# Designing a minibinder against the major tail shaft protein

The target is the major tail shaft protein: MVRNKNAKRKHEIAPFDPKNPTVVPGEEAWKRLAKYIETIDDETDEETDDTGYYDGDGTPEETVISVSGAYSVSGSYDPDDAAQAMIAAMKYETGDARRVWHRVTESNEKKTYTQVANVSEIKAGSGDATSYEEFGCTLKWIKKPIIAGVGG

The starting minibinder is: SKEEIEKAFKSFDGFMASLLGSLRGQLALAIKEPNFKQIMERVKRLTKNALEAAIKDGFESEENREKARKIMNESIDKLLKEVLEKRKEALQ

Predicted structure:
């Protein structure tokens, strides 16, 4: 049995324009999270609602009411990498300035998943003079991804 | 090669246009804030840092890096002048 390494999935980010929040950026805007990136873990969350209502029998019913994609990124900081620099620039920003477009391409390159993500938990070259520098962040999608076929 | 250099500038121009669009959108949302100029200078510096990273990554010769840097600075200056004019209008 052959396992595929997680590194075969392609992860790309592109700038988010809060005045045009539904416009997916053009192909040249995307920068890949790859250089010195050690892990990108899929941490997708689900939310449920188990509230009972007066017009039923009063028994709570559990329903999955949302599913959001989430990815945890970890590696070594390179300030000359454009994707890392874009995320590092957000460290002290809030709201829409903490958003990027995130695109994930499957290892078989047949499908992509694209959505706006909130960026949190940013680690980007804290000012320690040691030889040890970390890069990391969490990318949490604001809604279900746009799923498309990869077709040139 | 000449073809690789042309591809590098095309890629940089596309990324820069997208990032400057993001900058414009962020500044437009803050256009009436009392500390707008402080916000503008912070976002400008951070946007420039990301573009500098893309220049270092996307170009091998210092000559081409300097050309890209000139394009970057001219594009940022033009955008900020336009935004400041819009702020003057918004405050009236």
């Amino acid at each position: 049995m052959v396992r595929n390494k997680n590194a075969k999935r392609k992860h790309e980010i592109a700038p988010f324009d809060p005045k045009n929040p539904t416009v997916v950026p053009g192909e040249e805007a995307w920068k890949r999270l790859a250089k010195y990136i050690e892990t990108i873990d899929d941490e997708t969350d689900e939310e449920t609602d188990d509230t009972g209502y007066y017009d039923g029998d009063g028994t709570p019913e559990e329903t999955v009411i949302s599913v959001s994609g989430a990815y945890s990124v970890s590696g070594s900081y390179d300030p000359d990498d454009a994707a890392q620099a874009m995320i590092a620039a957000m460290k002290y920003e809030t709201g829409d300035a903490r958003r990027v477009w995130h695109r994930v391409t499957e290892s078989n390159e047949k499908k992509t998943y694209t959505q706006v993500a909130n960026v949190s938990e940013i680690k980007a070259g804290s000012g320690d003079a040691t030889s040890y520098e970390e890069f990391g962040c969490t990318l949490k999608w604001i809604k279900k991804p746009i799923i498309a076929g990869v077709g040139g | 090669s000449k073809e690789e250099i042309e591809k590098a500038f095309k890629s940089f121009d596309g990324f820069m246009a997208s990032l400057l669009g993001s900058l414009r959108g962020q500044l437009a949302l803050a256009i009436k804030e009392p500390n707008f100029k402080q916000i503008m200078e912070r976002v400008k510096r951070l946007t420039k840092n990301a573009l500098e990273a893309a220049i270092k990554d996307g170009f091998e010769s210092e000559e081409n890096r300097e050309k890209a840097r000139k394009i970057m600075n001219e594009s940022i200056d033009k955008l900020l002048k336009e935004v400041l004019e819009k702020r003057k209008e918004a405050l009236q």

All structures and binding effects described here are computed predictions that would need testing at the bench.

## 1. Asp57 to Gln

Once binder Asp57 is swapped to Gln, the predicted interaction with the target is greatly strengthened. On helix 2, Asp57 only grazes target Asp80, whereas Gln hydrogen-bonds to target Asp81 and the backbone of Ala82. A longer, neutral side chain that donates hydrogen bonds probably suits this acidic patch better than another negative charge. This design becomes the parent, the best so far and the basis for further swaps.

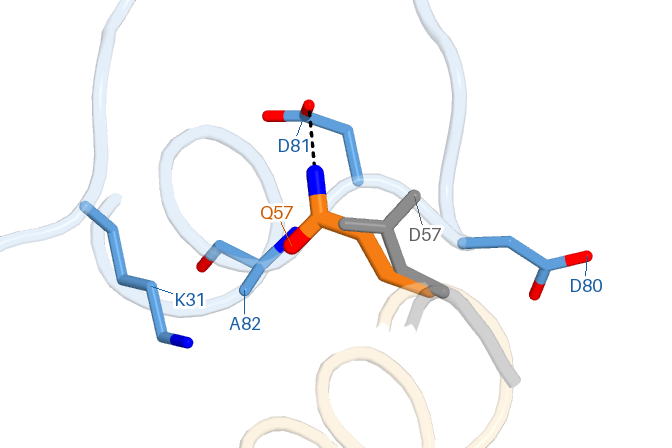
Asp57 to Gln, with the old side chain in gray, the new one in orange, and target Lys31, Asp80, Asp81 and Ala82 in blue. Throughout, dashed lines are the polar contacts of just the one model drawn; the text follows the consensus of the predictions, so the two can differ.

## 2. Leu19 to His

If Leu19 to His is introduced into the binder, binding is predicted to weaken sharply. Both side chains rest against target Pro15 from helix 1, but elsewhere binder Lys56 loses its packing against target Asp80. The polar, rigid His ring may be a poorer partner for proline than Leu is. The parent stays.

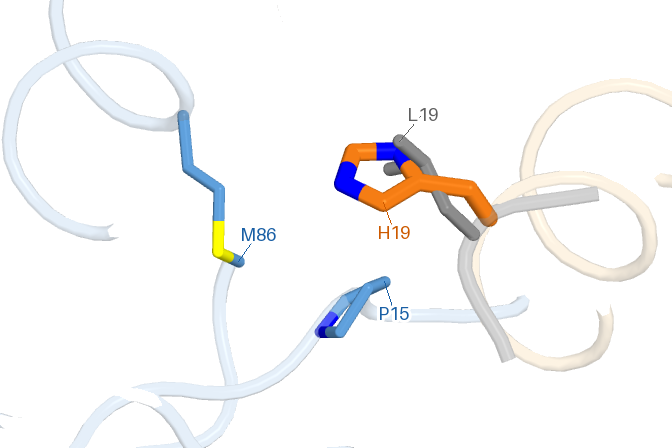
Leu19 to His, beside target Pro15 and Met86.

## 3. Leu46 to Pro

The binder with Leu46 to Pro is expected to bind less avidly than the parent. Pro still meets target Ala89, but binder Gln26 loses its packing against target Pro18, as does binder Leu29 against target Lys19. Proline lacks the backbone NH a helix relies on, so it may distort helix 2 and shift helix 1 in turn. Leu46 is kept.

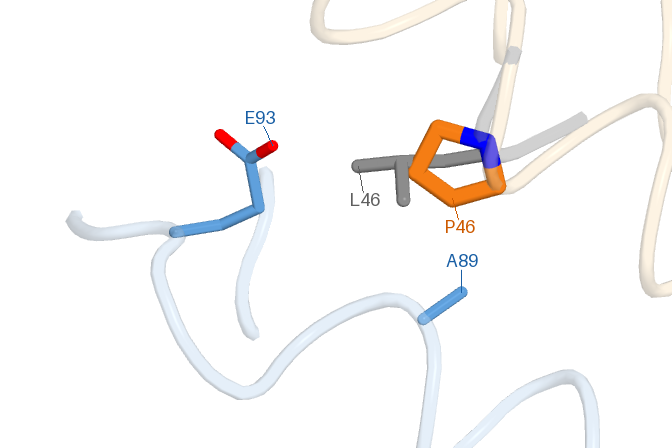
Leu46 to Pro, near target Ala89 and Glu93.

## 4. Gly25 to Glu

Once binder Gly25 is swapped to Glu, the modelled interaction is severely undermined. Gly25, on helix 1, skims the target loop at Asp17, Pro18 and Lys19. With Glu, the binder cannot be placed reliably, perhaps because a long acidic side chain crowds the loop and repels Asp17. The swap is dropped.

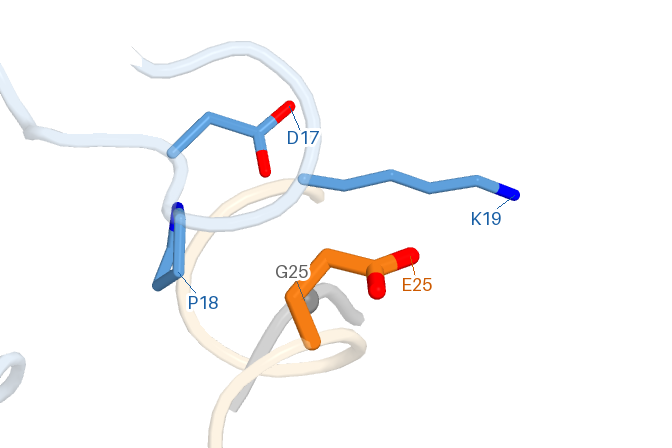
Gly25 to Glu, with target Asp17, Pro18 and Lys19.

## 5. Leu29 to Val

If Leu29 to Val is introduced into the binder, binding is expected to weaken. Leu reaches from helix 1 to target Pro18 and Lys19, while Val makes no consistent contact. Both are hydrophobic, so the likely problem is Val's shorter reach. Leu29 stays.

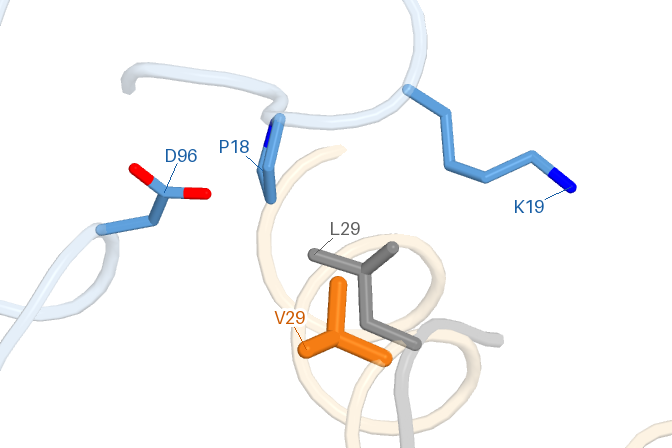
Leu29 to Val, alongside target Pro18, Lys19 and Asp96.

## 6. Phe15 to Gly

The binder with Phe15 to Gly is predicted to bind far less avidly than the parent. On helix 1, Phe15 nestles among target Pro15, Ala29, Lys31 and Met86, and its backbone hydrogen-bonds to that of target Glu28. The Gly design has no dependable bound arrangement, plausibly because it loses the ring's packing and loosens the helix. The parent stands.

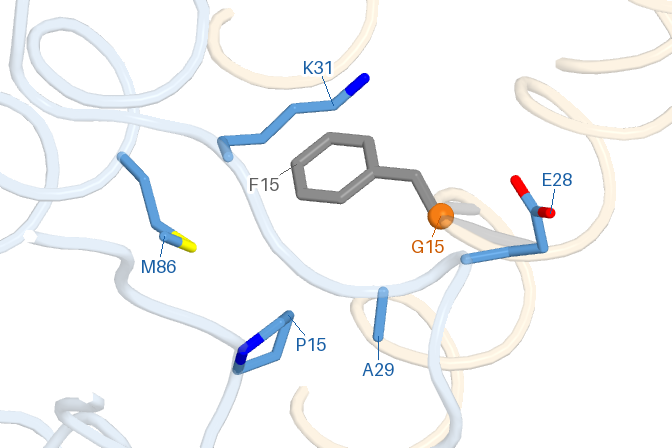
Phe15 to Gly, laid onto the parent's pose, with target Pro15, Glu28, Ala29, Lys31 and Met86.

## 7. Phe15 to Asp

Once binder Phe15 is swapped to Asp, the computed interaction is greatly undermined. The binding geometry again becomes uncertain. A short, charged side chain is presumably no substitute for a ring covering target Pro15, Ala29 and Met86, even with target Lys31 nearby. Phe15 is retained.

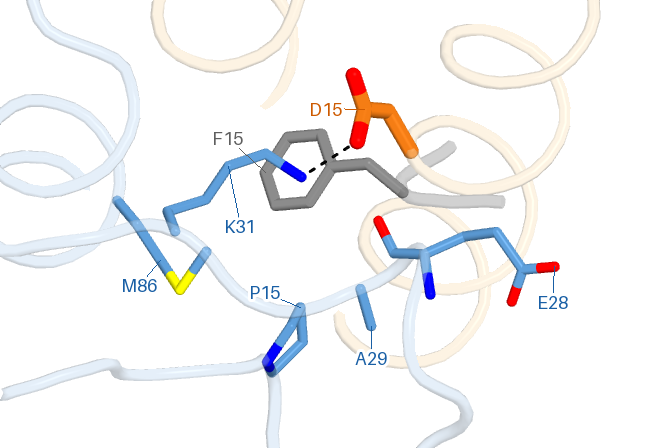
Phe15 to Asp, among target Pro15, Glu28, Ala29, Lys31 and Met86.

## 8. Ala54 to Ile

If Ala54 to Ile is introduced into the binder, predicted binding weakens drastically. Ala54, on helix 2, lightly brushes target Ala82, and the Ile design finds no convincing position on the target. Light contact need not mean spare room, and a branched side chain may simply not fit. Ala54 stays.

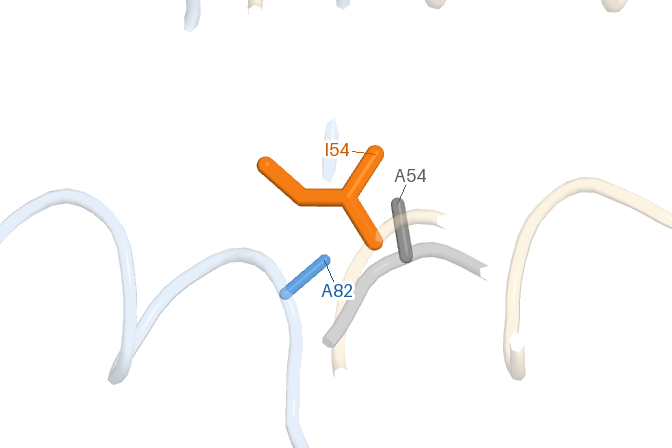
Ala54 to Ile, next to target Ala82.

## 9. Leu46 to Glu

The binder with Leu46 to Glu is expected to bind about as avidly as the parent. Glu lies against target Ala89 as Leu does, probably through its methylene groups. Taken with the Pro design, this suggests that helix compatibility matters more here than hydrophobicity. The parent keeps Leu46.

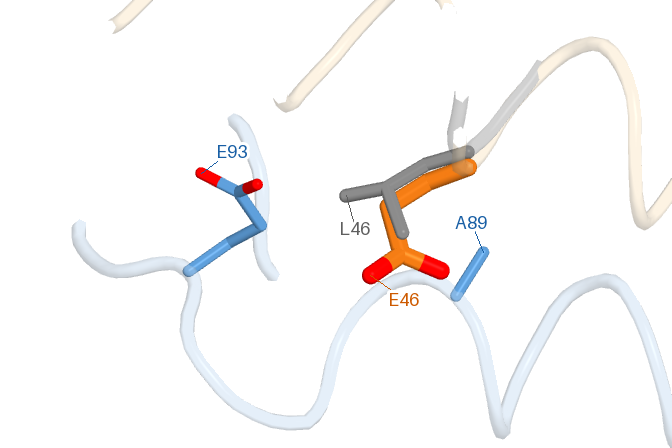
Leu46 to Glu, with target Ala89 and Glu93.

## 10. Ser18 to Ile

Once binder Ser18 is swapped to Ile, the predicted interaction is badly undermined. Ser18, on helix 1, tucks against target Pro15 and Ala29. No trustworthy complex emerges with Ile, which suggests that the space suits only a small residue. The swap is discarded.

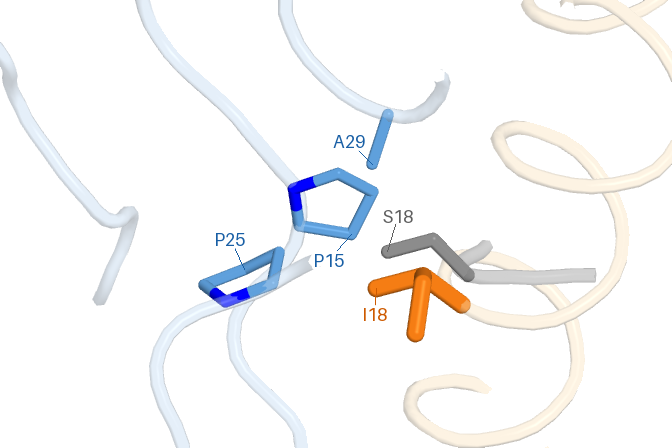
Ser18 to Ile, near target Pro15, Pro25 and Ala29.

## 11. Leu19 to Ala

If Leu19 to Ala is introduced into the binder, binding is predicted to weaken. Ala hardly reaches target Pro15, which Leu presses against. The penalty is milder than with His, so a gap may cost less here than an ill-matched polar ring. Leu19 remains.

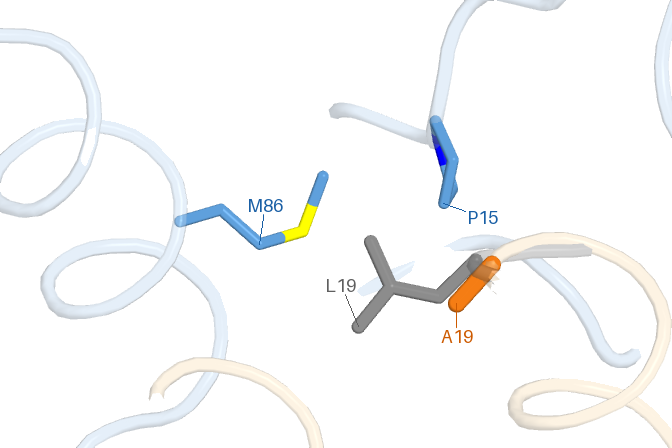
Leu19 to Ala, beside target Pro15 and Met86.

## 12. Gly25 to Ser

The binder with Gly25 to Ser is predicted to bind roughly as avidly as the parent. Ser hydrogen-bonds to target Asp17 and sits against Pro18 and Lys19, but binder Gln26 and Ala28 lose their packing against those last two, respectively. Gains and losses appear to cancel, and the parent keeps Gly25.

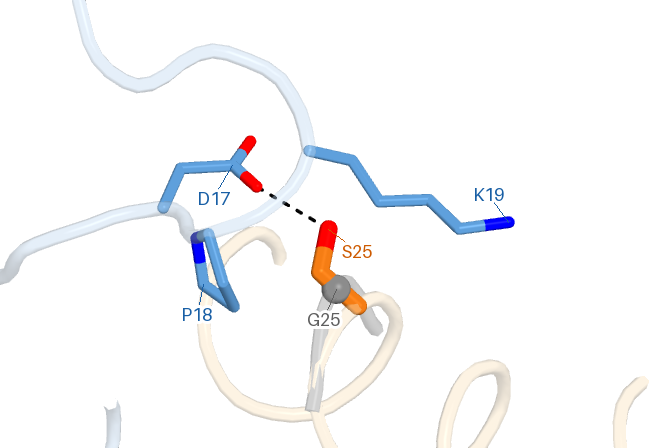
Gly25 to Ser, with target Asp17, Pro18 and Lys19.

## 13. Asn49 to Ile

Once binder Asn49 is swapped to Ile, the modelled interaction is strengthened. Either side chain makes only glancing contact with target Ala85, so the contacts do not explain the gain. Ile might stabilize helix 2, since Asn is a poor helix former. This design becomes the parent.

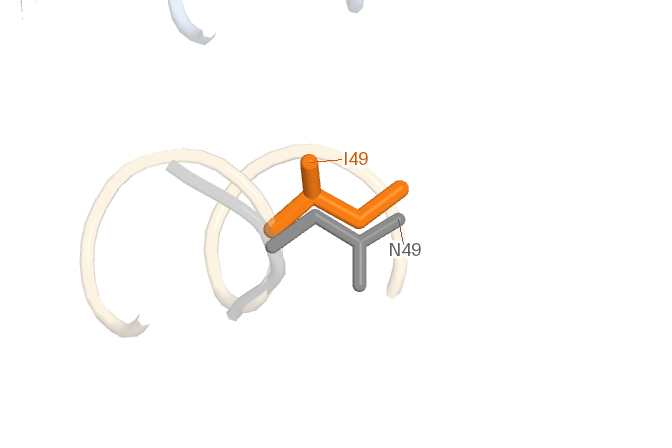
Asn49 to Ile, with no target residue near enough to be drawn.

## 14. Gln26 to Met

If Gln26 to Met is introduced into the binder, predicted binding stays about the same. From helix 1, both side chains lean on target Pro18 and Ala97, suggesting that length and flexibility count for more than the amide. Gln26 is kept.

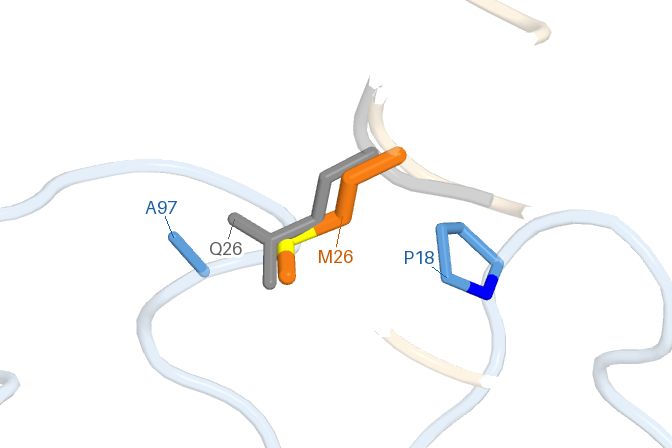
Gln26 to Met, alongside target Pro18 and Ala97.

## 15. Gln57 to Ile

The binder with Gln57 to Ile is expected to bind far less avidly than the parent. Its placement on the target becomes unreliable, probably because Ile cannot supply Gln's hydrogen bonds to target Asp81 and the Ala82 backbone. Removing Asp's negative charge therefore seems insufficient by itself. Gln57 stays.

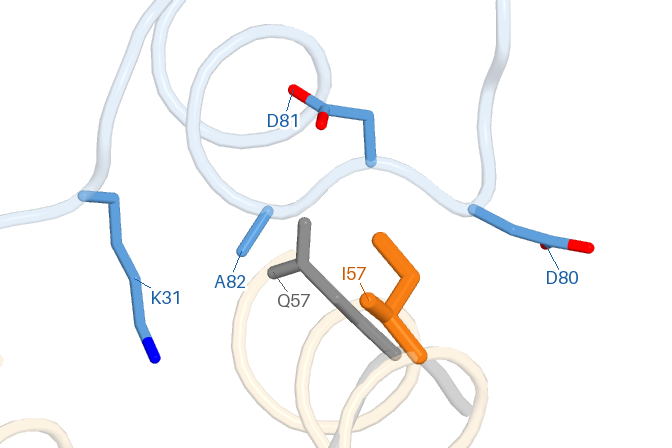
Gln57 to Ile, laid onto the parent's pose, with target Lys31, Asp80, Asp81 and Ala82.

## 16. Ala50 to Ile

Once binder Ala50 is swapped to Ile, the predicted interaction is strengthened. In the parent, Ala50 on helix 2 only just reaches target Ala85 and Met86. Ile packs against both and extends to Ala89, apparently filling a nonpolar gap along the target helix. The swap is carried forward.

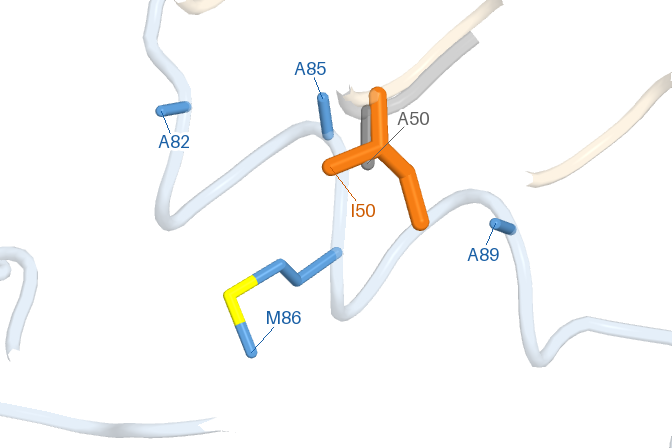
Ala50 to Ile, with target Ala82, Ala85, Met86 and Ala89.

## What this target wants from a binder

The best design combines Asp57 to Gln, Asn49 to Ile and Ala50 to Ile, and is predicted to bind far better than the start.

Its sequence is: SKEEIEKAFKSFDGFMASLLGSLRGQLALAIKEPNFKQIMERVKRLTKIILEAAIKQGFESEENREKARKIMNESIDKLLKEVLEKRKEALQ

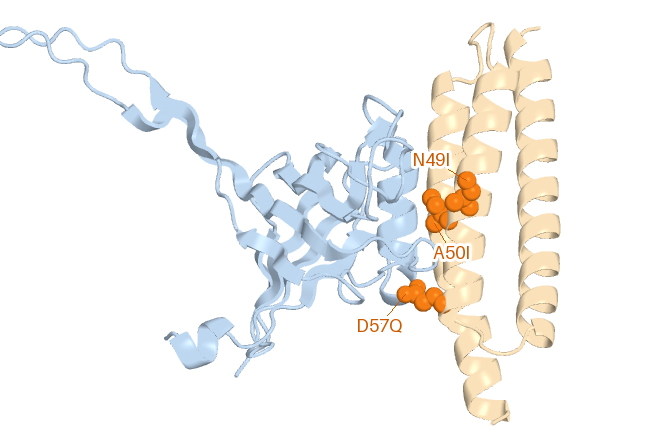
The final complex, with the target in pale blue, the binder in pale orange, and the side chains that differ from the start as orange spheres.

On binder helix 1, the predictions favor large hydrophobic side chains: Phe15 and Leu19 around target Pro15, and Leu29 reaching target Pro18 and Lys19. Between them they favor small residues, Ser at 18 and Gly or Ser at 25, while position 26 accepts Gln or Met.

On helix 2, they favor the hydrogen-bonding Gln57 at target Asp81 and Ala82, Ile50 against the nonpolar face of the target helix, a small Ala54 and, for less clear reasons, Ile49. Position 46 accepts Leu or Glu. Binder Ser22 hydrogen-bonds to the backbone of target Phe16, and binder Arg42 and Lys56 form salt bridges with target Glu93 and Asp80, respectively, though no swap tests their importance.

The predictions argue against shrinking binder positions 15, 19 and 29, placing Asp at 15 or His at 19, adding bulky side chains at 18, 25 or 54, putting Pro at 46, and using Asp or Ile at 57.